# Mutating a minibinder against an F5/8 type C domain-containing protein

The target was an F5/8 type C domain-containing protein from Bacteroidota, and the sequence used may be a single domain of it. The binder was a minibinder of 93 residues.

Target sequence: MVVSNYGTEEKIVSDSTSIIQIKETMNGINWNEFHQVILSTDDHNWIEVGGSLIEDGLSSVYEENGQSFIINKPPSSIDHMTGILISYFNGDGKFKQENKYK

Starting binder: GLPPPNFSTNRATAFRLGGFTALLRRERDERGRPAFRLELIEPDDDDDAVASAYFYADGRLSEEVAEGNDAAREAIREFAARYGDPLAEVLRQ

Computed backbone of the complex, before any changes:
Amino acid sequence: MVVSNYGTEEKIVSDSTSIIQIKETMNGINWNEFHQVILSTDDHNWIEVGGSLIEDGLSSVYEENGQSFIINKPPSSIDHMTGILISYFNGDGKFKQENKYK
Amino acid sequence: GLPPPNFSTNRATAFRLGGFTALLRRERDERGRPAFRLELIEPDDDDDAVASAYFYADGRLSEEVAEGNDAAREAIREFAARYGDPLAEVLRQ
Repeated sequence: MVVSNYGTEEKIVSDSTSIIQIKETMNGINWNEFHQVILSTDDHNWIEVGGSLIEDGLSSVYEENGQSFIINKPPSSIDHMTGILISYFNGDGKFKQENKYK
Repeated sequence: GLPPPNFSTNRATAFRLGGFTALLRRERDERGRPAFRLELIEPDDDDDAVASAYFYADGRLSEEVAEGNDAAREAIREFAARYGDPLAEVLRQ
């Protein structure tokens, strides 16, 4: 799991991810600043959520076999983004069913 | 401020820009030249991107904006003013 800051380097938070670590990471970020959180299966399969609550808003993108898909409707909250990450981690496909990506 | 691009990888990144959702990706243009491509899309719309731009190693910008979409053009120009030089620097490395 990787956290990216506005204009700063990426930080690897964990080599092995869990639902608890996802929740703690998402809740520990100051979302009044721009941040992104990425979960990767490999270089060609990953998901990203992030943005800022007080500037331009939130977004998400995932890549599947080298093709990128952008969320059509911006996530409504940090909890919404956390749910997207948990779904990706579980591999249950709910994030794609509950959100339109294009 | 504006979201930071991920300059160090081939990973695409998405962020909000001027009322649009932006996708930034390192790729080659139609002539095979290395570039960063910025695409702007309207949220809640099934249509294709309303604007795109290529940013090159020499600092040059090539843009295509849907006719009459001044907001998209302004968003691209604001992004270019802030990040055009950093993007060009990454491409030269």

The target's site spanned strands bearing Gln36, Trp46, Glu48, Ser59 and Ile70, and loops bearing Tyr6, Phe34, Asp56, Asn72, Pro74, Lys100 and Lys102. Every structure and outcome here came from prediction, and no affinity was measured. Each trial mutated the best binder so far, called the template, and was compared with it.

## The N-terminal loop and first strand

Trial 1 changed Pro4 to Arg and Pro5 to Leu in the binder's N-terminal loop. Pro4 had rested against the target's Tyr6, Gly7 and Phe34, while Pro5 had no lasting contact. The variant scored above the starting design and became the template. Arg4 kept only Gly7, and Leu5 took over the contact with Phe34. Leucine suits an aromatic neighbor, which may explain the gain, though neither mutation was tested alone.

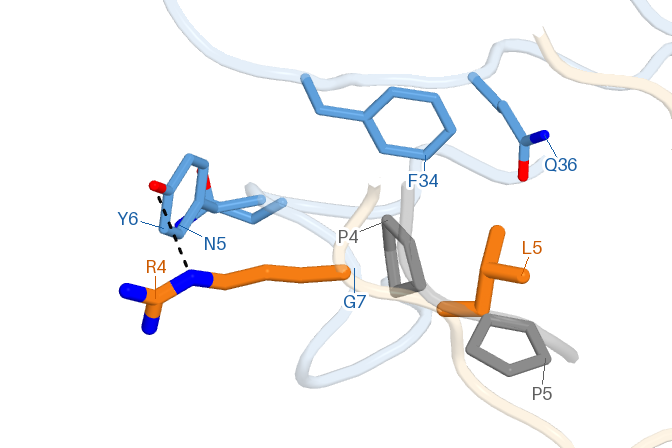
Pro4 to Arg and Pro5 to Leu near the target's Tyr6, Gly7 and Phe34, with old side chains gray, new ones orange and target residues blue. In every panel, a dashed line is a polar contact in that particular model; the description keeps to bonds found in a majority of the models.

Trial 2 took Gly1 to Asn and Asn6 to Gln. Gly1 had grazed the target's Asp56, and Asn6 had shared a backbone hydrogen bond with the target's Gly7. The pair was predicted to destabilize the complex severely. No reliable binding arrangement emerged. Glutamine has the same backbone as asparagine, so the earlier contacts offered no clear explanation.

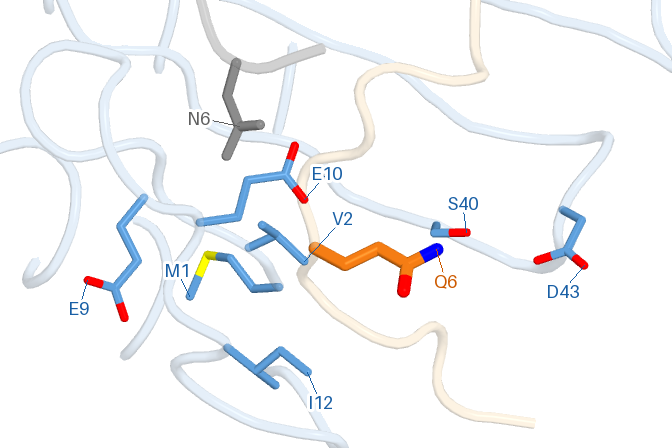
Asn6 to Gln, overlaid on the template's pose, near the target's Val2, Glu9 and Glu10.

Trial 3 combined Leu2 to Phe, Arg4 to Leu, Arg16 to Glu and Glu42 to Gly. Arg16, on the first strand, had lain along the target's Asp56, Gly57, Leu58 and Pro74, hydrogen bonding to the Asp56 backbone. Arg4 had touched target Gly7, while Leu2 and Glu42 had made only glancing contacts. This set scored far below the template, and its placement was uncertain. A negative charge beside Asp56 was one plausible cause among several.

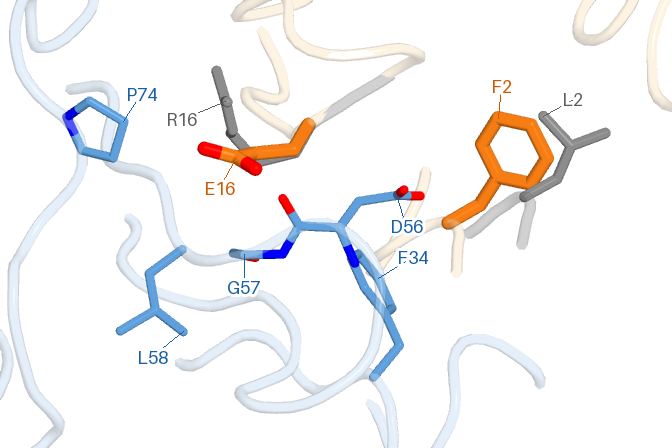
Arg16 to Glu and Leu2 to Phe, overlaid on the template's pose, with the target's Phe34, Asp56, Leu58 and Pro74.

In trial 4, Arg16 went to Val and Pro43 to Val. Both original residues had touched the target's Pro74, with Arg16 also covering Asp56 through Leu58. The mutations were computed to be strongly unfavorable, leaving no trustworthy model of the complex. Valine suits a strand, but probably lacked the reach to span that patch.

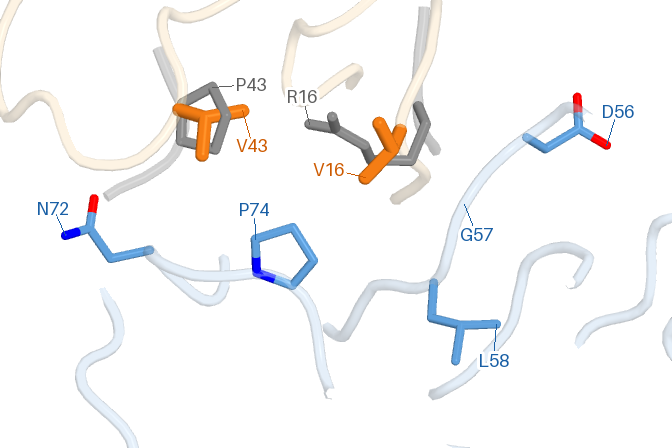
Arg16 to Val and Pro43 to Val beside the target's Asp56, Leu58 and Pro74.

Trial 5 paired Gly1 to Asp with Thr13 to Met. Gly1 had brushed the target's Asp56, and Thr13, on the first strand, had hydrogen bonded to the target's Gln36 and Glu48. Together they were predicted to diminish binding sharply, and the binder could not be placed reliably. Methionine has no hydroxyl for those polar partners, and Asp1 may also have been repelled by Asp56.

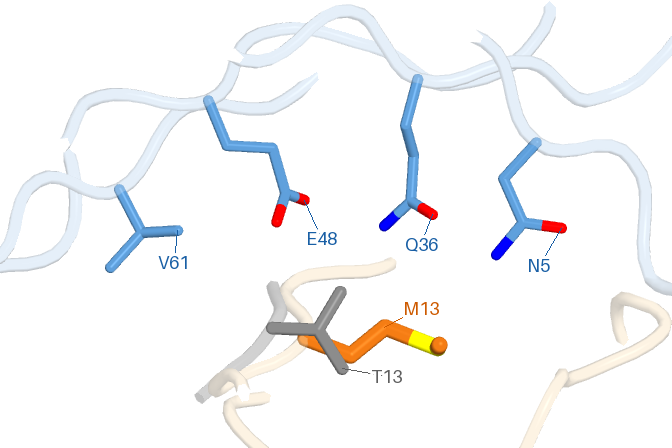
Thr13 to Met among the target's Gln36, Glu48 and Val61.

Trial 6 made two conservative mutations, Leu5 to Ile and Thr13 to Ser. Leu5 had leaned on the target's Phe34, and Thr13 had bonded to its Gln36 and Glu48. The variant scored far below the template, with no dependable docking. Serine keeps the hydroxyl, so threonine's branched, strand-favoring shape may have mattered too. Alternatively, isoleucine may have fitted Phe34 poorly.

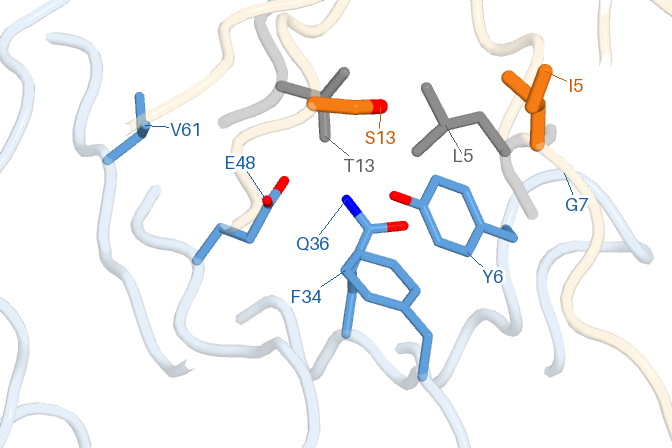
Leu5 to Ile and Thr13 to Ser with the target's Phe34, Gln36 and Glu48.

## The strands and the acidic loop

Trial 7 changed Ala12 to Met and, in the acidic loop after the binder's third strand, Glu42 to Gln, Asp46 to Asn and Asp47 to Glu. Ala12 had sat against the target's Trp46, and Asp46 had formed a salt bridge with target Lys100. Glu42 and Asp47 had skimmed target Lys102. A large destabilization of the complex was predicted, and no credible pose remained. Methionine may have crowded the tryptophan, and neutral asparagine could not preserve the salt bridge.

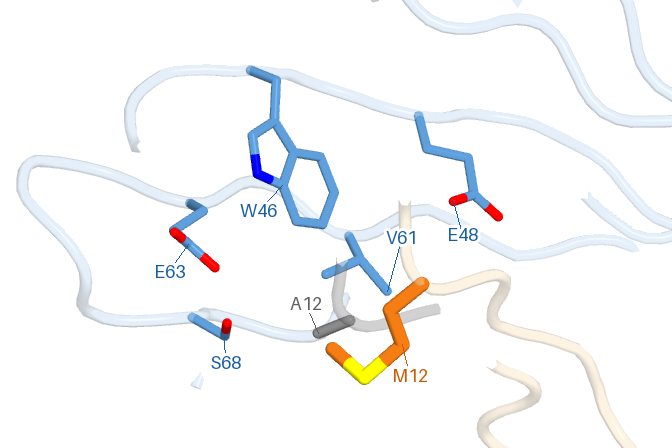
Ala12 to Met near the target's Trp46, Glu48 and Val61.

Trial 8 introduced Phe15 to Tyr and Asp44 to Ser. Phe15 had met the target's Phe34, while Asp44 had made backbone hydrogen bonds with target Asn72 and touched Lys73. The combination was computed to be highly unfavorable, with the binding mode unresolved. The tyrosine hydroxyl may have lacked room, or the loop may have needed aspartate's charge near the lysine.

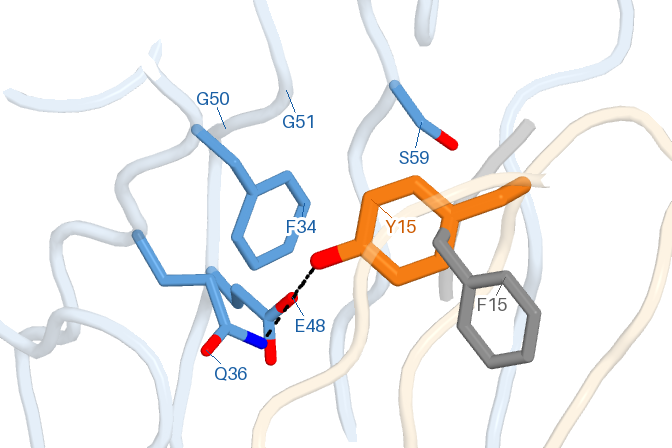
Phe15 to Tyr beside the target's Phe34, Gly50, Gly51 and Ser59.

Trial 9 took Leu2 to Pro and Ile41 to Phe. Leu2 had hardly reached the target's Asp56, whereas Ile41, on the third strand, had contacted the target's Ile70 and Lys102. These mutations were predicted to boost binding, and both entered the template. Phe41 kept the same partners, Pro2 made no persistent contact, and binder Arg4 picked up target Thr8. The ring may have covered Ile70 and the lysine's hydrocarbon stem more fully, though proline could have helped by stiffening the N-terminus.

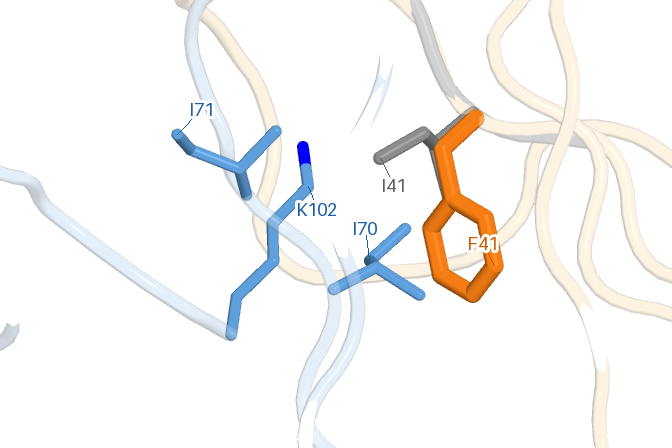
Ile41 to Phe against the target's Ile70, Ile71 and Lys102.

In trial 10, Arg11 became Gln and Asp44 became Ala. Arg11 had formed a salt bridge with the target's Glu10 and lain against Ile38 and Trp46. Asp44 had bonded to the backbone of target Asn72 and touched Lys73. The design scored far below the template and could not be docked with confidence. Each mutation removed a charge beside an opposite one on the target, so either could have been responsible.

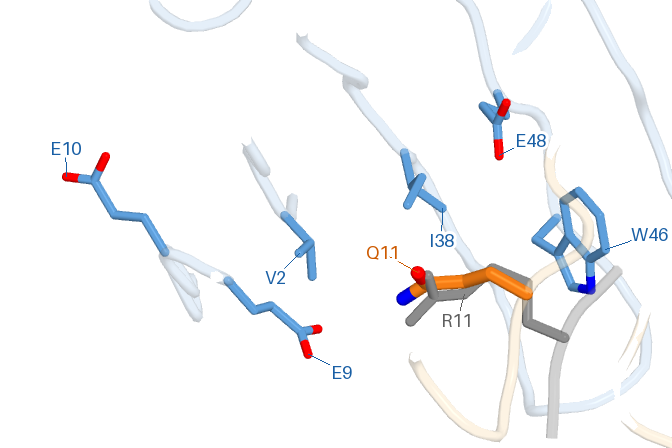
Arg11 to Gln near the target's Glu9, Glu10, Ile38 and Trp46.

Trial 11 coupled Arg16 to Val with Phe41 to Met. Arg16 had stretched across the target's Asp56, Gly57, Leu58 and Pro74, and Phe41 had covered its Ile70 and Lys102. Binding was predicted to diminish greatly, and the pose was again in doubt. Every replacement of Arg16 had now accompanied a large loss, suggesting a need for its length or charge, although other mutations were always present.

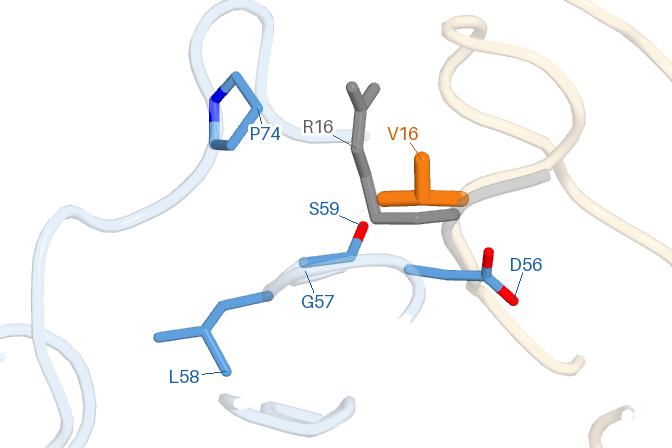
Arg16 to Val beside the target's Asp56, Gly57, Leu58 and Pro74.

## The flanking loops and second strand

Trial 12 combined Asn6 to Pro, Ala12 to Pro, Phe41 to Val and Asp45 to Glu. On the target, Asn6 had hydrogen bonded to Gly7 and Glu10 and touched Thr8, Ala12 had met Trp46, Phe41 had met Ile70 and Lys102, and Asp45 had bonded to Asn72 through the backbone. The set was computed to be very unfavorable.

Pro6 only brushed target Phe34. Pro12 and Val41 kept their predecessors' partners, and Glu45 added a backbone bond to target Lys102. Binder Arg4 exchanged target Thr8 for a salt bridge with Glu33, while binder Arg11 switched from target Glu10 to Glu9 and left Trp46. Pro12 may have displaced its neighbor Arg11, and valine probably covered less surface than phenylalanine.

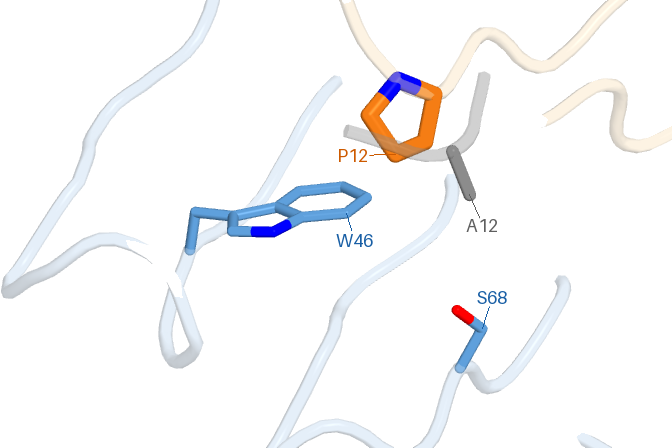
Ala12 to Pro near the target's Trp46 and Ser68.

Trial 13 tried Asn6 to Pro with Thr21 to Leu, Asp45 to Ser and Gly84 to Ser. Asn6 had engaged the target's Gly7, Thr8 and Glu10, and Asp45 its Asn72. Thr21, on the second strand, had touched only target Ile70, and Gly84, in a helix, had no stable contact. The mutations were predicted to stabilize the complex, and all were carried forward.

Leu21 reached the target's Ser59, Ile71, Asn72 and Pro74. Pro6 met target Tyr6 and kept the backbone bond to Gly7, Ser45 made backbone bonds with target Asn72 and Lys102, and Ser84 stayed clear. Nearby, binder Ala14 took over target Ile70 from Leu23, binder Phe15 gained a backbone bond to target Ser59, and binder Arg11 moved from target Glu10 to Glu9. Leucine filling a hollow was a plausible reason for the gain, but was not isolated. Pro6 evidently did not cause a large loss in every setting.

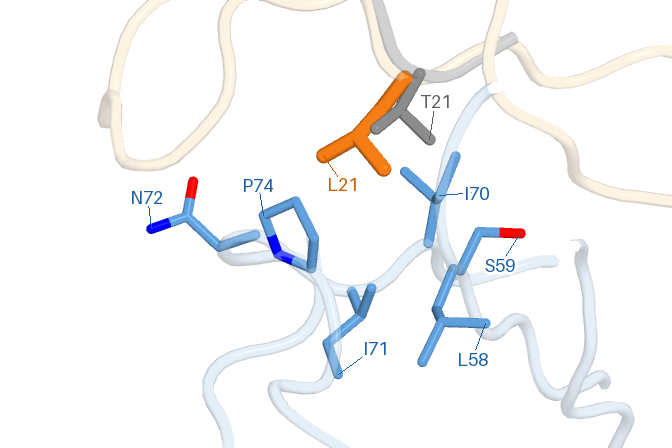
Thr21 to Leu among the target's Ser59, Ile70, Ile71, Asn72 and Pro74.

Trial 14 changed Ser8 to Asn and Pro43 to Val. Ser8 had lightly touched the target's Glu9, and Pro43 had rested on its Pro74. The variant scored below the template. Both new residues kept those contacts, but binder Leu21 lost target Ile71. Removing proline may have loosened the loop. The milder loss here also suggested that Val43 was not the whole cause in trial 4.

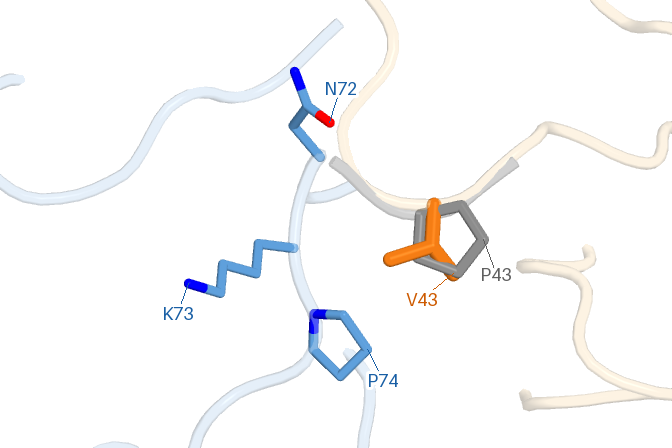
Pro43 to Val beside the target's Asn72, Lys73 and Pro74.

In trial 15, Phe7 went to Asn and Leu21 to Lys. Phe7 had skirted the target's Tyr6, Gly7 and Gln36, while Leu21 had nestled among its Ser59, Ile71, Asn72 and Pro74. The pair was predicted to diminish binding substantially, and the binder shifted on the target. Asn7 hydrogen bonded to target Glu10, and Lys21 retained only Asn72, with a hydrogen bond. The binder's N-terminus gained contacts, but Pro6 lost its partners and Arg11 its salt bridge. A charged side chain probably suited the hollow poorly, though losing Phe7 may also have reshaped the loop.

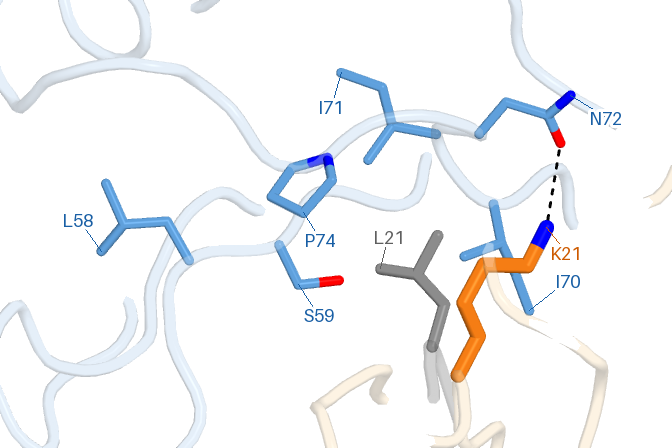
Leu21 to Lys among the target's Ser59, Ile71, Asn72 and Pro74.

Trial 16 made Pro6 to Leu and Glu42 to Arg. Pro6 had touched the target's Tyr6 and bonded to the Gly7 backbone, and Glu42 had made a backbone hydrogen bond with target Lys102. The mutations were predicted to destabilize the complex heavily, and no convincing arrangement was found. Arginine may have repelled the lysine, or leucine may have left the loop too flexible.

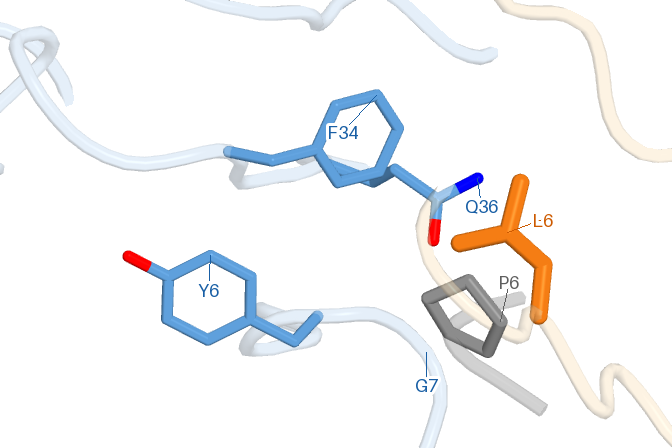
Pro6 to Leu near the target's Tyr6, Gly7 and Phe34.

Trial 17 joined Ser8 to Asn with Phe79 to Ile. Ser8 had grazed the target's Glu9, and Phe79, in a helix, had no consistent target contact. This was computed to be unfavorable. Neither position changed partners. Binder Arg16 gained target Ser59 and binder Arg25 bonded to the backbone of target Gly66, but Pro6 lost its contacts and Arg11 its salt bridge. Asn8, shared with trial 14, may have disturbed the loop, although an effect of Ile79 on the fold could not be excluded.

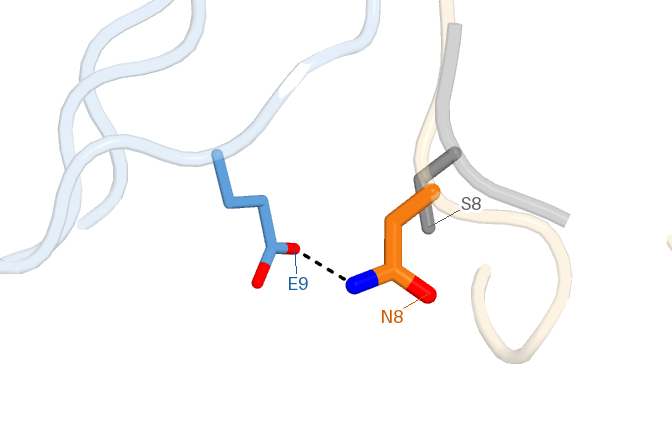
Ser8 to Asn next to the target's Glu9.

## The whole interface

The best design came from trial 13. It scored far above the start and had a confidently predicted interface. Its changed residues were Pro2, Arg4, Leu5, Pro6, Leu21, Phe41, Ser45 and Ser84.

Final binder: GPPRLPFSTNRATAFRLGGFLALLRRERDERGRPAFRLELFEPDSDDDAVASAYFYADGRLSEEVAEGNDAAREAIREFAARYSDPLAEVLRQ

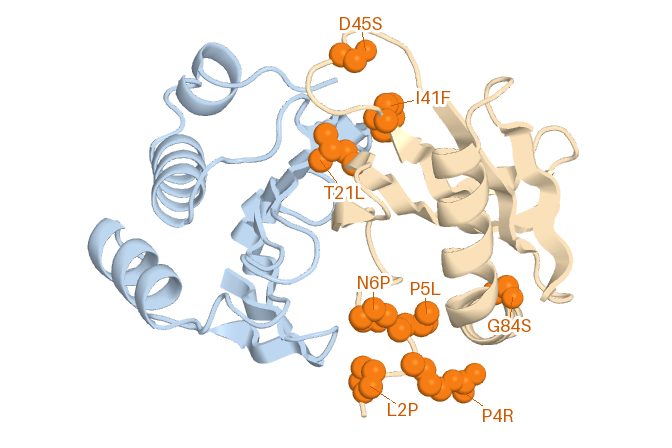
The final complex, with the target pale blue, the binder pale orange and side chains that differ from the start as orange spheres.

Since mutations always came in groups, each positional preference remained an inference. At the center, the predictions favored keeping the binder's first strand, with Thr13 hydrogen bonded to target Gln36 and Glu48, Ala14 making backbone bonds to those residues and Ser59, and Phe15 against target Phe34. They favored long, positive side chains at binder positions 11 and 16, beside target Glu9 and Asp56, and a small Ala12 against target Trp46.

Around that strand, the predictions favored nonpolar bulk, with Leu21 by target Ile71 and Pro74 and Phe41 over target Ile70 and Lys102. In the loops, they favored Pro6 against target Tyr6, Pro43 against target Pro74, backbone bonds from Asp44 and Ser45 to target Asn72, and a negative Asp46 facing target Lys100.

The predictions argued against shortening Arg11 or Arg16, replacing Ala12, Thr13 or Phe15, putting a charge at position 21, or removing the negative charges at positions 42, 44 and 46. Even conservative swaps accompanied large predicted losses, and new hydrogen bonds or salt bridges did not ensure a better outcome when established contacts were displaced.